Designing a nanobody against Bacillus 1-deoxy-D-xylulose-5-phosphate reductoisomerase

The chemical problem at this site was that charged, polar and hydrophobic side chains sat close together across helices, loops and a short strand. A binder had to cover that mixed surface without stripping water from polar groups and leaving them unpaired. The target was 1-deoxy-D-xylulose-5-phosphate reductoisomerase from the Bacillus subtilis group, and the sequence used may represent only one domain. All structures and binding effects here, however plausible, were computed rather than measured.

Target sequence: MKNICLLGATGSIGEQTLDVLRTHQDQFQLVSMSFGRNIDKAVPMIEAFQPKFVSVGDLDTYHKLKQMPFSFECQIGLGEEGLIEAAVMEEVDIVVNALLGSVGLIPTVKA

Starting nanobody (VHH): QVQLQESGGGLVQAGGSLRLSCTYSGQTSSIYAIGWFRQAPGKERETVATIFFKNGRPQYADAVKGRFTISRDNAKDTVYLEMNSLKPEDTAVYYCASDTPRYRTPSGYNWGQGTQVTVSS

This is the structural model for those sequences.
Amino acid sequence: MKNICLLGATGSIGEQTLDVLRTHQDQFQLVSMSFGRNIDKAVPMIEAFQPKFVSVGDLDTYHKLKQMPFSFECQIGLGEEGLIEAAVMEEVDIVVNALLGSVGLIPTVKA
Amino acid sequence: QVQLQESGGGLVQAGGSLRLSCTYSGQTSSIYAIGWFRQAPGKERETVATIFFKNGRPQYADAVKGRFTISRDNAKDTVYLEMNSLKPEDTAVYYCASDTPRYRTPSGYNWGQGTQVTVSS
């Protein structure tokens, strides 16, 4: 089982990545993700994949998501520091950077 | 549980300054962030500012950037909101709320009772 951090989950690359995870649930598990402001797309993804950590891009979205009733444990982060926190979680094996135009973040496999 | 108490509200002239205090107590080691929110009559409650406890980093709503400052005094278990260049549209009840880990049910925020800020023209 490989634990995945997905940065940019609500974009097109993010959606494609989640489609792969959905069809290979015996091999991959989503443990953290990020998105900007698209809470309408993100909430179904969060409920379906039940990540332990979600980072959001903007303060209003942070407070809206934090107050939503999830039936599972989910911590919420904000901005660049939230992205870093999502990516450096101890259990993360692979970071998929699906942020369009992003530099400096690359997939990392931890042994 | 975390308990919160706001203070420092009042009446001030437009262009004036005011400092709000949010004193927190109880299980304070579990606090992830404390935020200030406001609700004007007939409007929805809106975010004003938030301070994250892990790194002390402040974040602000666009409407208050450059005029308001959120800060934390760990020795006094208090978060402050310094409000400068106040405008009549800043008139509202101001609430502080703590964000604590929540794992079972809706919303993990703990809210204070609010403090009235009135800015006269």
């Amino acid at each position: 089982m490989k634990n995945i951090c997905l940065l940019g989950a609500t974009g097109s690359i993010g959606e494609q990545t989640l489609d792969v995870l959905r069809t290979h649930q015996d091999q991959f598990q989503l443990v953290s993700m990020s998105f900007g402001r698209n809470i309408d797309k993100a909430v179904p993804m969060i409920e379906a994949f039940q990540p332990k950590f979600v980072s959001v891009g903007d303060l209003d979205t942070y407070h809206k998501l934090k107050q939503m009733p999830f039936s599972f444990e989910c911590q919420i982060g904000l901005g660049e520091e939230g992205l870093i926190e999502a990516a450096v979680m101890e259990e993360v094996d692979i970071v998929v950077n699906a942020l369009l135009g992003s530099v400096g973040l690359i997939p990392t496999v931890k042994a | 549980q975390v308990q919160l108490q706001e203070s420092g509200g009042g009446l001030v002239q437009a262009g004036g300054s005011l400092r709000l205090s949010c004193t927190y107590s109880g299980q304070t080691s579990s606090i992830y962030a404390i935020g200030w929110f406001r609700q004007a009559p007939g409007k929805e409650r809106e975010t004003v500012a938030t301070i994250f406890f892990k790194n002390g980093r402040p974040q602000y709503a666009d409407a208050v950037k450059g005029r308001f400052t959120i800060s934390r005094d760990n020795a006094k278990d208090t978060v402050y909101l310094e409000m400068n260049s106040l405008k009549p549209e800043d008139t509202a009840v101001y609430y502080c709320a703590s964000d604590t880990p929540r794992y079972r049910t809706p919303s993990g925020y703990n809210w204070g009772q609010g403090t009235q800020v009135t800015v006269s023209s």

Numbering runs sequentially along each chain, not by an antibody scheme. In the starting model, the nanobody's framework and CDR2 covered target Leu59 and His63, CDR2 also reached target Leu78, Glu81 and Glu85, and CDR3 lay against target Lys66 and Gln67. Each variant was made from the best design so far, called the parent sequence, and compared with it. Replacements always refer to the binder.

1. Tyr32→Thr in CDR1 came with Phe52→Ile in CDR2. Tyr32 had hydrogen-bonded to target Glu85, and Phe52 had rested against target Tyr62 and Leu78. The pair was predicted to be neutral for binding and was not kept. Thr32 bonded to target Lys66, Ile52 retained only the Tyr62 contact, and binder Asn55 lost its bond to target Glu81. The new bond may have offset the losses.

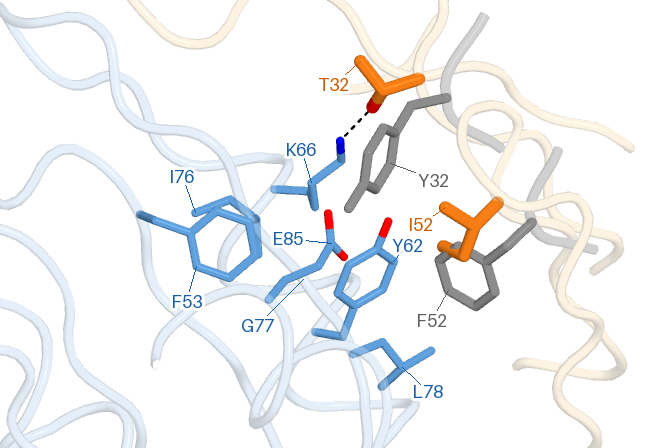
Tyr32→Thr and Phe52→Ile near target Tyr62, Lys66, Leu78 and Glu85, with old side chains gray, new ones orange and target residues blue. The close-ups each come from a single predicted structure, whose polar contacts are dashed; only those that persist from model to model count as bonds in the text.

2. Asp99→Lys reversed the charge of a CDR3 residue that had formed a salt bridge with target Lys66 and a hydrogen bond with target Tyr62. The predicted effect on affinity was detrimental, so the parent sequence stayed. The variant could not be placed reliably on the target, but repulsion between the two lysines was a plausible cause.

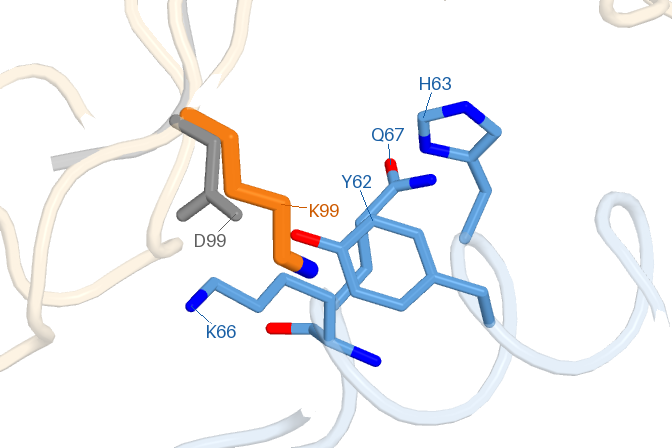
Asp99→Lys laid onto the parent's pose, near target Tyr62, His63, Lys66 and Gln67.

3. Phe52→Ala and Lys54→His changed two CDR2 residues, the first touching target Tyr62 and Leu78 and the second paired with target Glu85. With both swapped in, the nanobody ended up a weaker predicted binder, and they were dropped. No dependable binding geometry emerged. Losing the ring, the salt bridge or both could have been responsible.

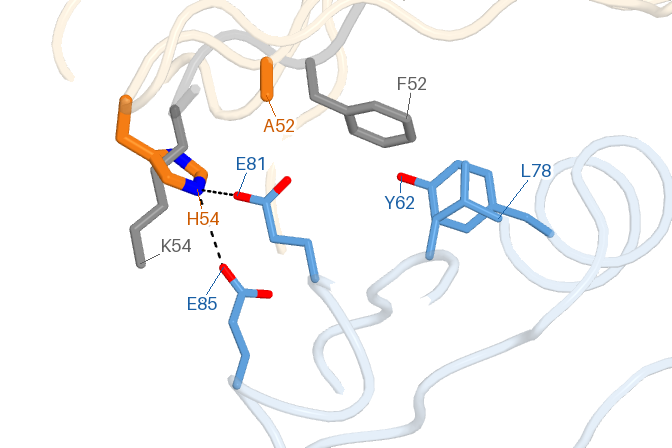
Phe52→Ala and Lys54→His with target Tyr62, Leu78, Glu81 and Glu85.

4. Asp99→Pro and Ser107→Gly both fell in CDR3, where Asp99 had engaged target Tyr62 and Lys66 and Ser107 had only grazed target Gln67. The combination was computed to be unfavorable for binding and was discarded. Its placement was uncertain. The missing carboxylate may have mattered, although proline and glycine can each also change how a loop folds.

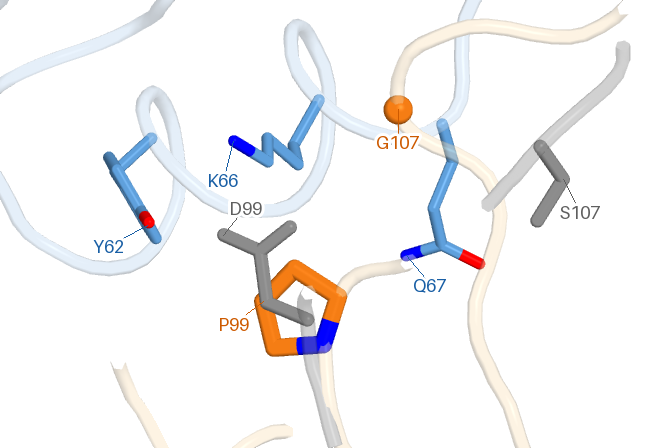
Asp99→Pro and Ser107→Gly laid onto the parent's pose, beside target Tyr62, Lys66 and Gln67.

5. Arg104→Ile replaced a CDR3 residue that had no consistent contact with the target. The predicted effect on affinity was strongly beneficial, and this became the parent sequence. Ile104 nestled among target Leu65, Lys66, Met68, Phe70, Cys74 and Ile76, pairing its backbone with that of Cys74. The nanobody shifted, letting its Arg102 reach target Glu85 and the Ile76 backbone, while its Tyr103 backbone bonded to target Lys66. Some CDR2 contacts went, including the salt bridge from Arg57 to target Glu81. Burying a branched hydrocarbon in a largely nonpolar pocket probably outweighed those losses.

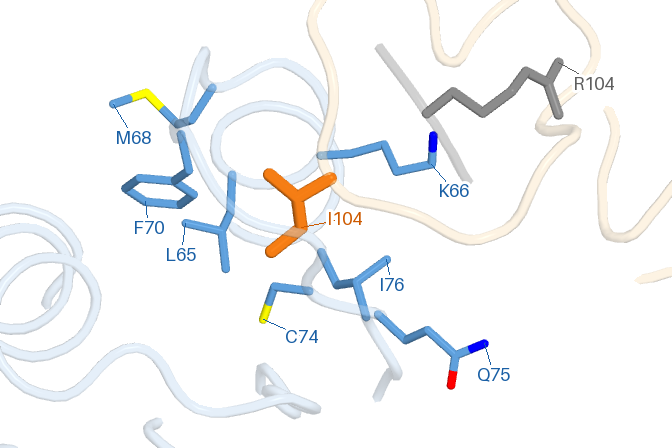
Arg104→Ile among target Leu65, Met68, Phe70, Cys74 and Ile76, with the old binder laid onto the new pose.

6. Tyr32→Leu was combined with Ile104→Glu. Tyr32 by now only brushed target Tyr62, whereas Ile104 filled the pocket. The nanobody ended up a weaker binder in the prediction, and neither replacement was kept. Leu32 skimmed target Lys66, Glu104 found no lasting partner, and the binder shifted again, undoing the contact changes of variant 5. The cost of burying a carboxylate was the likely reason, though this pair did not isolate it.

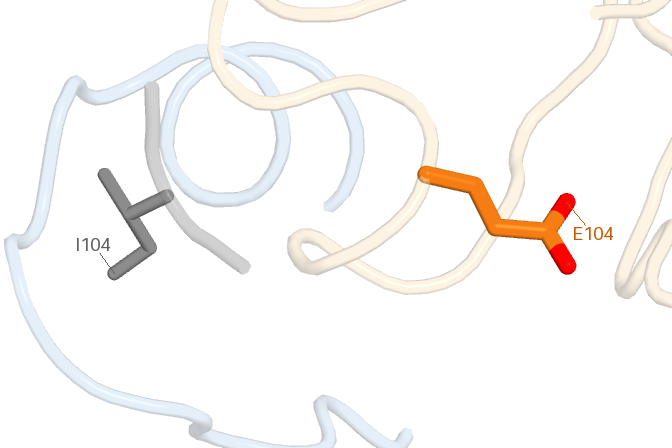
Ile104→Glu, with the old binder laid onto the new pose.

7. Asp99→Leu put a hydrocarbon of similar shape in place of the partner of target Tyr62 and Lys66. It was predicted to be highly unfavorable for binding, so Asp99 stayed. Again the complex could not be modelled with confidence. Together with the lysine and proline variants, this suggested that the position needed its negative charge.

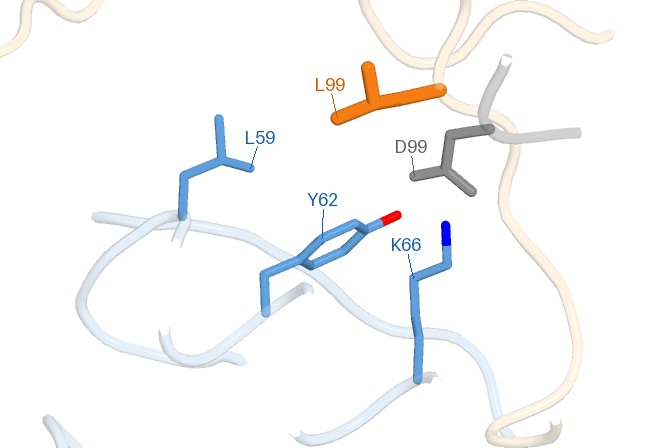
Asp99→Leu with target Leu59, Tyr62 and Lys66.

8. Arg102→Leu altered a CDR3 residue that had bridged to target Glu85 and bonded to the target Ile76 backbone through both its side chain and its main chain. The modelled effect on affinity was severely detrimental, and the variant was dropped. Leu102 made only glancing contact with target Lys66, Cys74 and Gln75, while binder Tyr103 and Ile104 lost their backbone bonds to the target. A polar side chain here seemed to help seat the neighboring stretch of loop.

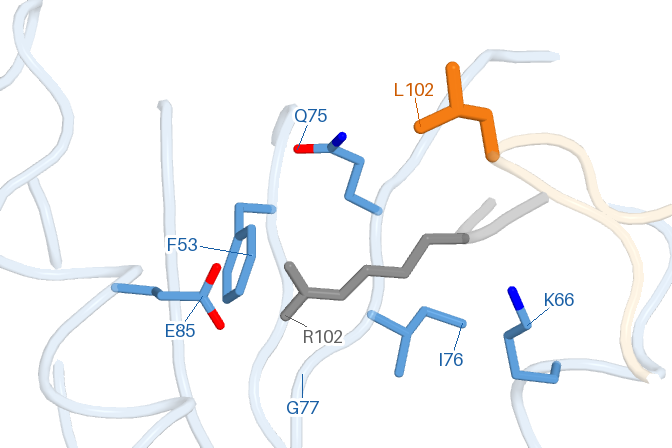
Arg102→Leu near target Lys66, Gln75, Ile76 and Glu85.

9. Arg102→Lys changed the same link to target Ile76 and Glu85, trading a guanidinium group for an amine. With lysine swapped in, the nanobody ended up a stronger predicted binder and became the parent sequence. Lys102 kept the salt bridge and main-chain bond but lacked the side-chain bond to Ile76. Binder Phe52 regained target Tyr62, and binder Pro106 left target Met68. The slimmer side chain may have fitted more easily, but the contacts did not clearly explain the gain.

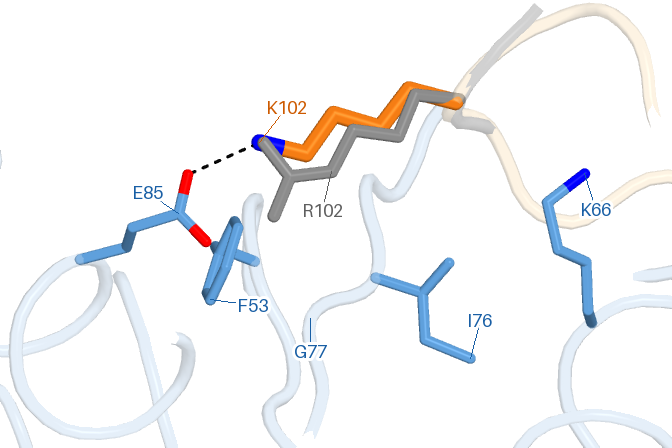
Arg102→Lys near target Lys66, Ile76 and Glu85.

10. Thr105→Asn changed a CDR3 residue whose backbone had hydrogen-bonded to that of target Lys66. It was neutral for predicted binding, and Thr105 stayed. Asn105 made the same bond, which probably explained the tolerance, since no side chain took part in it. Elsewhere, modest gains and losses of contact apparently balanced.

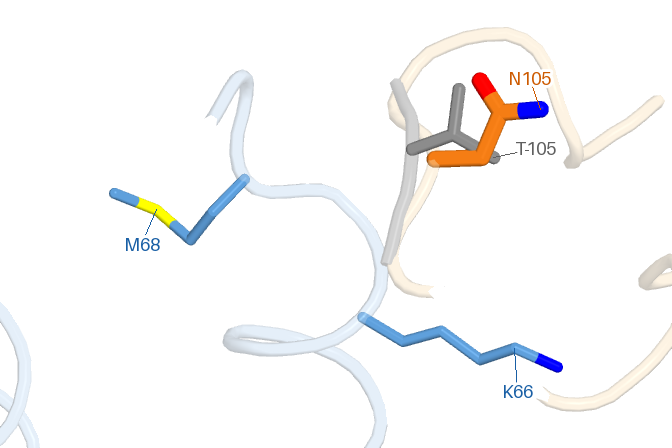
Thr105→Asn beside target Lys66 and Met68.

11. Tyr109→Phe removed the hydroxyl from a CDR3 residue that had hydrogen-bonded to target His63 and lain against His63, Lys66 and Gln67. The expected effect on affinity was strongly detrimental, so tyrosine was retained. Phe109 preserved the packing but not the bond, and target His63 bonded to binder Thr47 instead. The hydroxyl therefore appeared to supply something that neither the ring nor the substitute bond could.

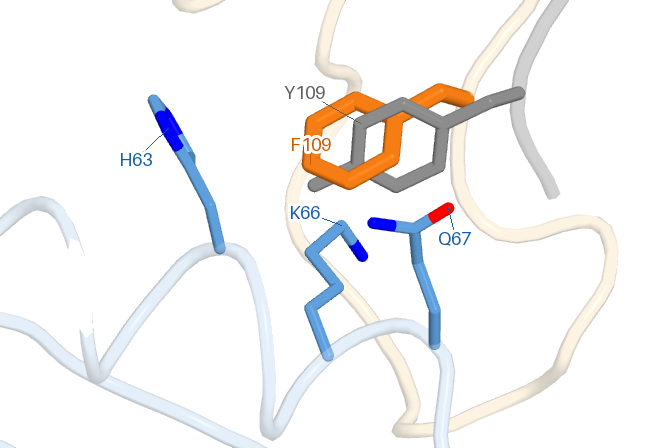
Tyr109→Phe with target His63, Lys66 and Gln67.

12. Pro58→Thr in CDR2 came with Pro101→Ser in CDR3. Pro58 had no persistent target contact, and the Pro101 backbone had bonded to target Lys66. The nanobody ended up a stronger binder by prediction, and both replacements entered the parent sequence. Contacts at the two positions were unchanged. However, binder Arg57 recovered its salt bridge with target Glu81 and bonded to the target Leu78 backbone, while binder Lys102 lost its bridge to target Glu85. Relaxing proline's backbone constraint may have let the loops settle, but neither replacement could be credited alone.

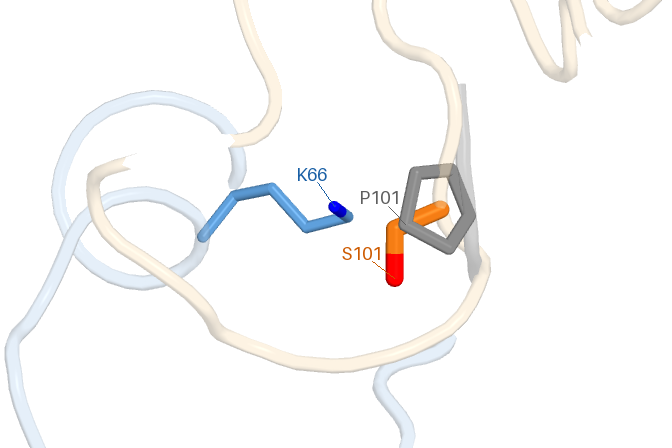
Pro101→Ser beside target Lys66.

13. Tyr103→Trp and Tyr109→Trp enlarged two CDR3 rings. Tyr103 had leaned on target Glu73 and Gln75, and Tyr109 had bonded to target His63. The pair was computed to be very unfavorable for binding and was discarded. Trp103 added contact with target Cys74, Trp109 kept its packing without the hydrogen bond, and binder Thr50 lost touch with target Leu59. Extra aromatic surface apparently could not make up for those losses.

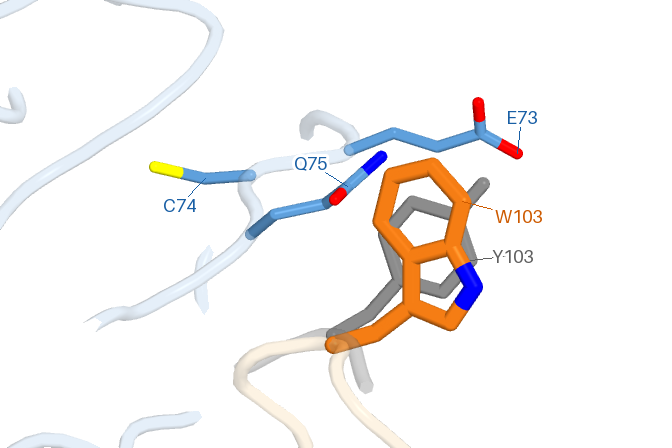
Tyr103→Trp with target Glu73, Cys74 and Gln75.

14. Tyr109→Leu put an aliphatic side chain where the phenol had met target His63, Lys66 and Gln67. The predicted effect on affinity was detrimental, leaving the parent sequence unchanged. Leu109 reached only Gln67, and binder Thr50 lost its bond to target His63 and its contact with target Leu59. Leucine probably lacked both the reach and the polar tip for this spot.

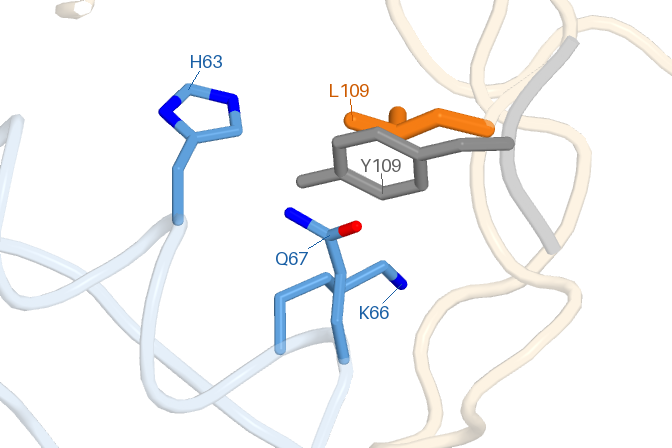
Tyr109→Leu with target His63, Lys66 and Gln67.

15. Pro106→Thr was paired with Tyr109→Glu in CDR3. Pro106 had rested on target Pro69, and Tyr109 on the helix carrying target His63. With these swapped in, the nanobody ended up a much weaker predicted binder, and both were dropped. Neither new residue held a target contact, and framework Thr47 lost part of its hold on target Asp60. A new salt bridge from binder Asp62 to target Arg37 seemingly did not compensate.

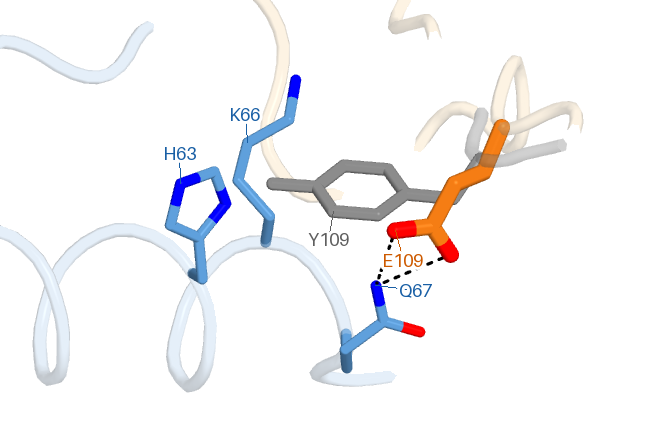
Tyr109→Glu, one of the paired replacements, with target His63, Lys66 and Gln67.

16. Lys102→Gln removed the charge from a residue that by now simply lay against target Gln75. It was predicted to be neutral for binding, and lysine stayed. Gln102 hydrogen-bonded to Gln75. Read alongside the leucine result, this suggested that a long polar side chain was enough, at least once the Glu85 salt bridge had gone.

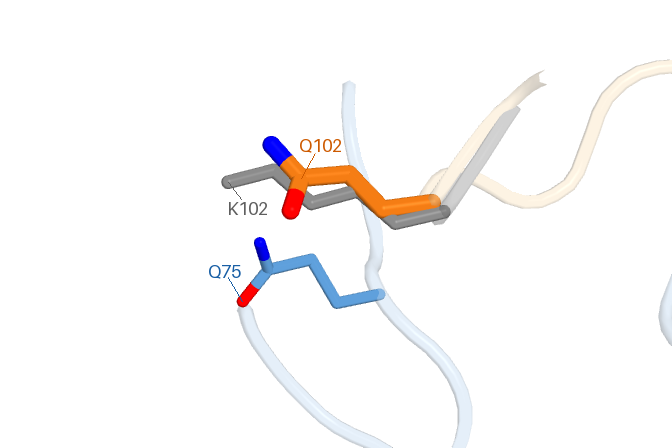
Lys102→Gln beside target Gln75.

17. Tyr109→Trp was next made alone, at the contact with target His63, Lys66 and Gln67. Its computed effect on affinity was detrimental, and it was not kept. Trp109 touched all three but made no bond to His63, presumably because its ring nitrogen could not stand in for the hydroxyl. The larger loss in variant 13 suggested that Tyr103→Trp had added a cost in that pairing.

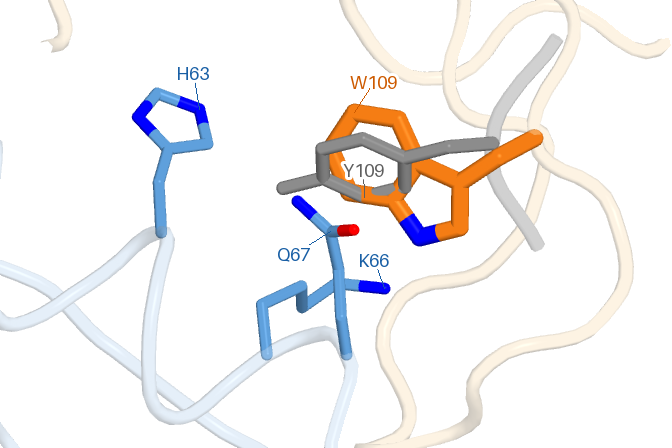
Tyr109→Trp with target His63, Lys66 and Gln67.

18. Tyr109→Glu, also alone, exchanged the ring and its bond to target His63 for a flexible acid. The nanobody ended up a far weaker binder in the model, so the parent sequence stood. Glu109 bonded to target Gln67 but provided none of the ring's packing, and binder Thr47 lost its bonds to target Asp60. Polarity alone seemed insufficient, and this replacement could have accounted for variant 15 without Pro106→Thr.

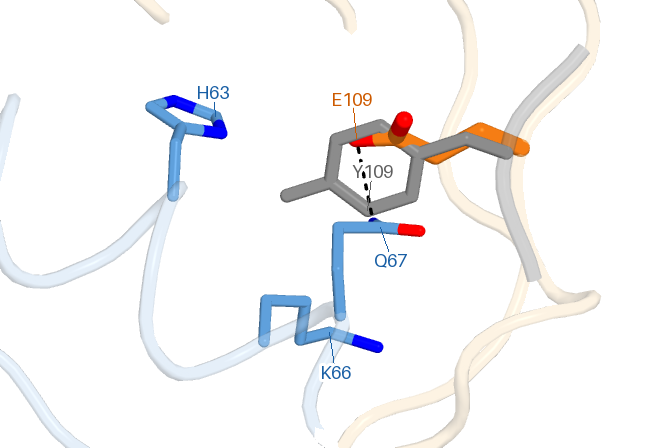
Tyr109→Glu with target His63, Lys66 and Gln67.

19. Ile104→Asp put a short acid at the position surrounded by target Leu65, Lys66, Met68, Phe70, Cys74 and Ile76. It was predicted to be strongly unfavorable for binding and was rejected. Asp104 kept the backbone pairing with Cys74 and bonded to the Phe70 backbone, but packed against Phe70 alone. Hydrogen bonds apparently could not replace hydrophobic burial, in line with the poor fit of arginine and glutamate here.

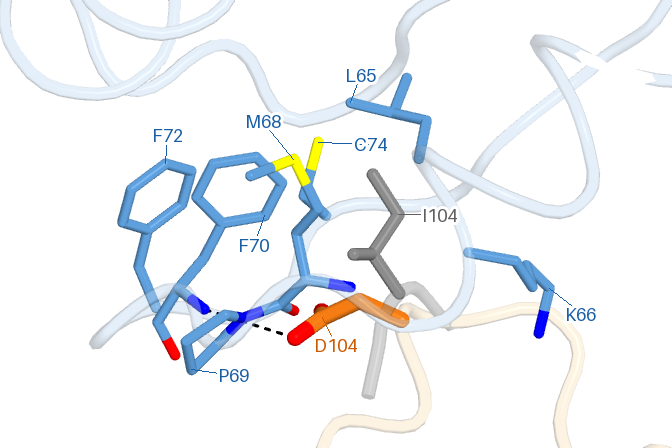
Ile104→Asp among target Leu65, Lys66, Met68, Phe70 and Cys74.

The best design overall was variant 12, carrying Pro58→Thr, Pro101→Ser, Arg102→Lys and Arg104→Ile. It was predicted to bind far better than the starting nanobody, and its interface was modelled with confidence.

Final sequence: QVQLQESGGGLVQAGGSLRLSCTYSGQTSSIYAIGWFRQAPGKERETVATIFFKNGRTQYADAVKGRFTISRDNAKDTVYLEMNSLKPEDTAVYYCASDTSKYITPSGYNWGQGTQVTVSS

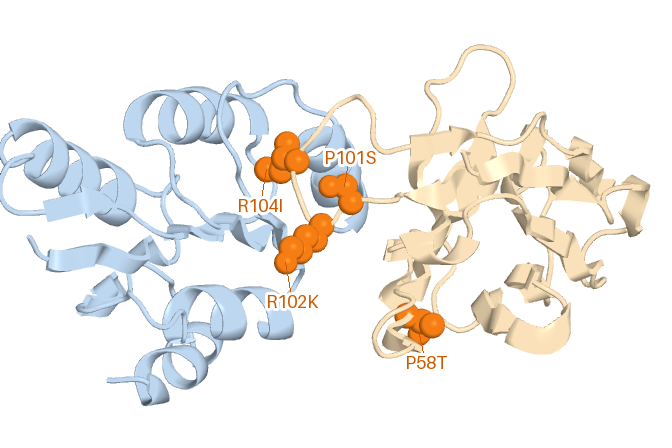
The whole final complex, with the target pale blue, the binder pale orange and side chains that differ from the start as orange spheres.

The predictions favored a binder anchored by three CDR3 side chains. Position 104 wanted a hydrophobic residue, here isoleucine, in the pocket lined by target Leu65, Met68, Phe70, Cys74 and Ile76. Position 99 wanted aspartate opposite target Lys66, and position 109 wanted tyrosine, with its ring on the target helix and its hydroxyl at His63. Backbone bonds from CDR3 to target Lys66 and Cys74 supported these anchors, as did binder Thr47, Thr50, Phe52 and Arg57 across the rest of the site.

Position 102 suited a long polar side chain such as lysine or glutamine, position 105 tolerated asparagine, and replacing the prolines at 58 and 101 was favored as a pair. The predictions argued against a charge at 104, leucine at 102, loss of the acid at 99, and every tested substitute for Tyr109, even phenylalanine.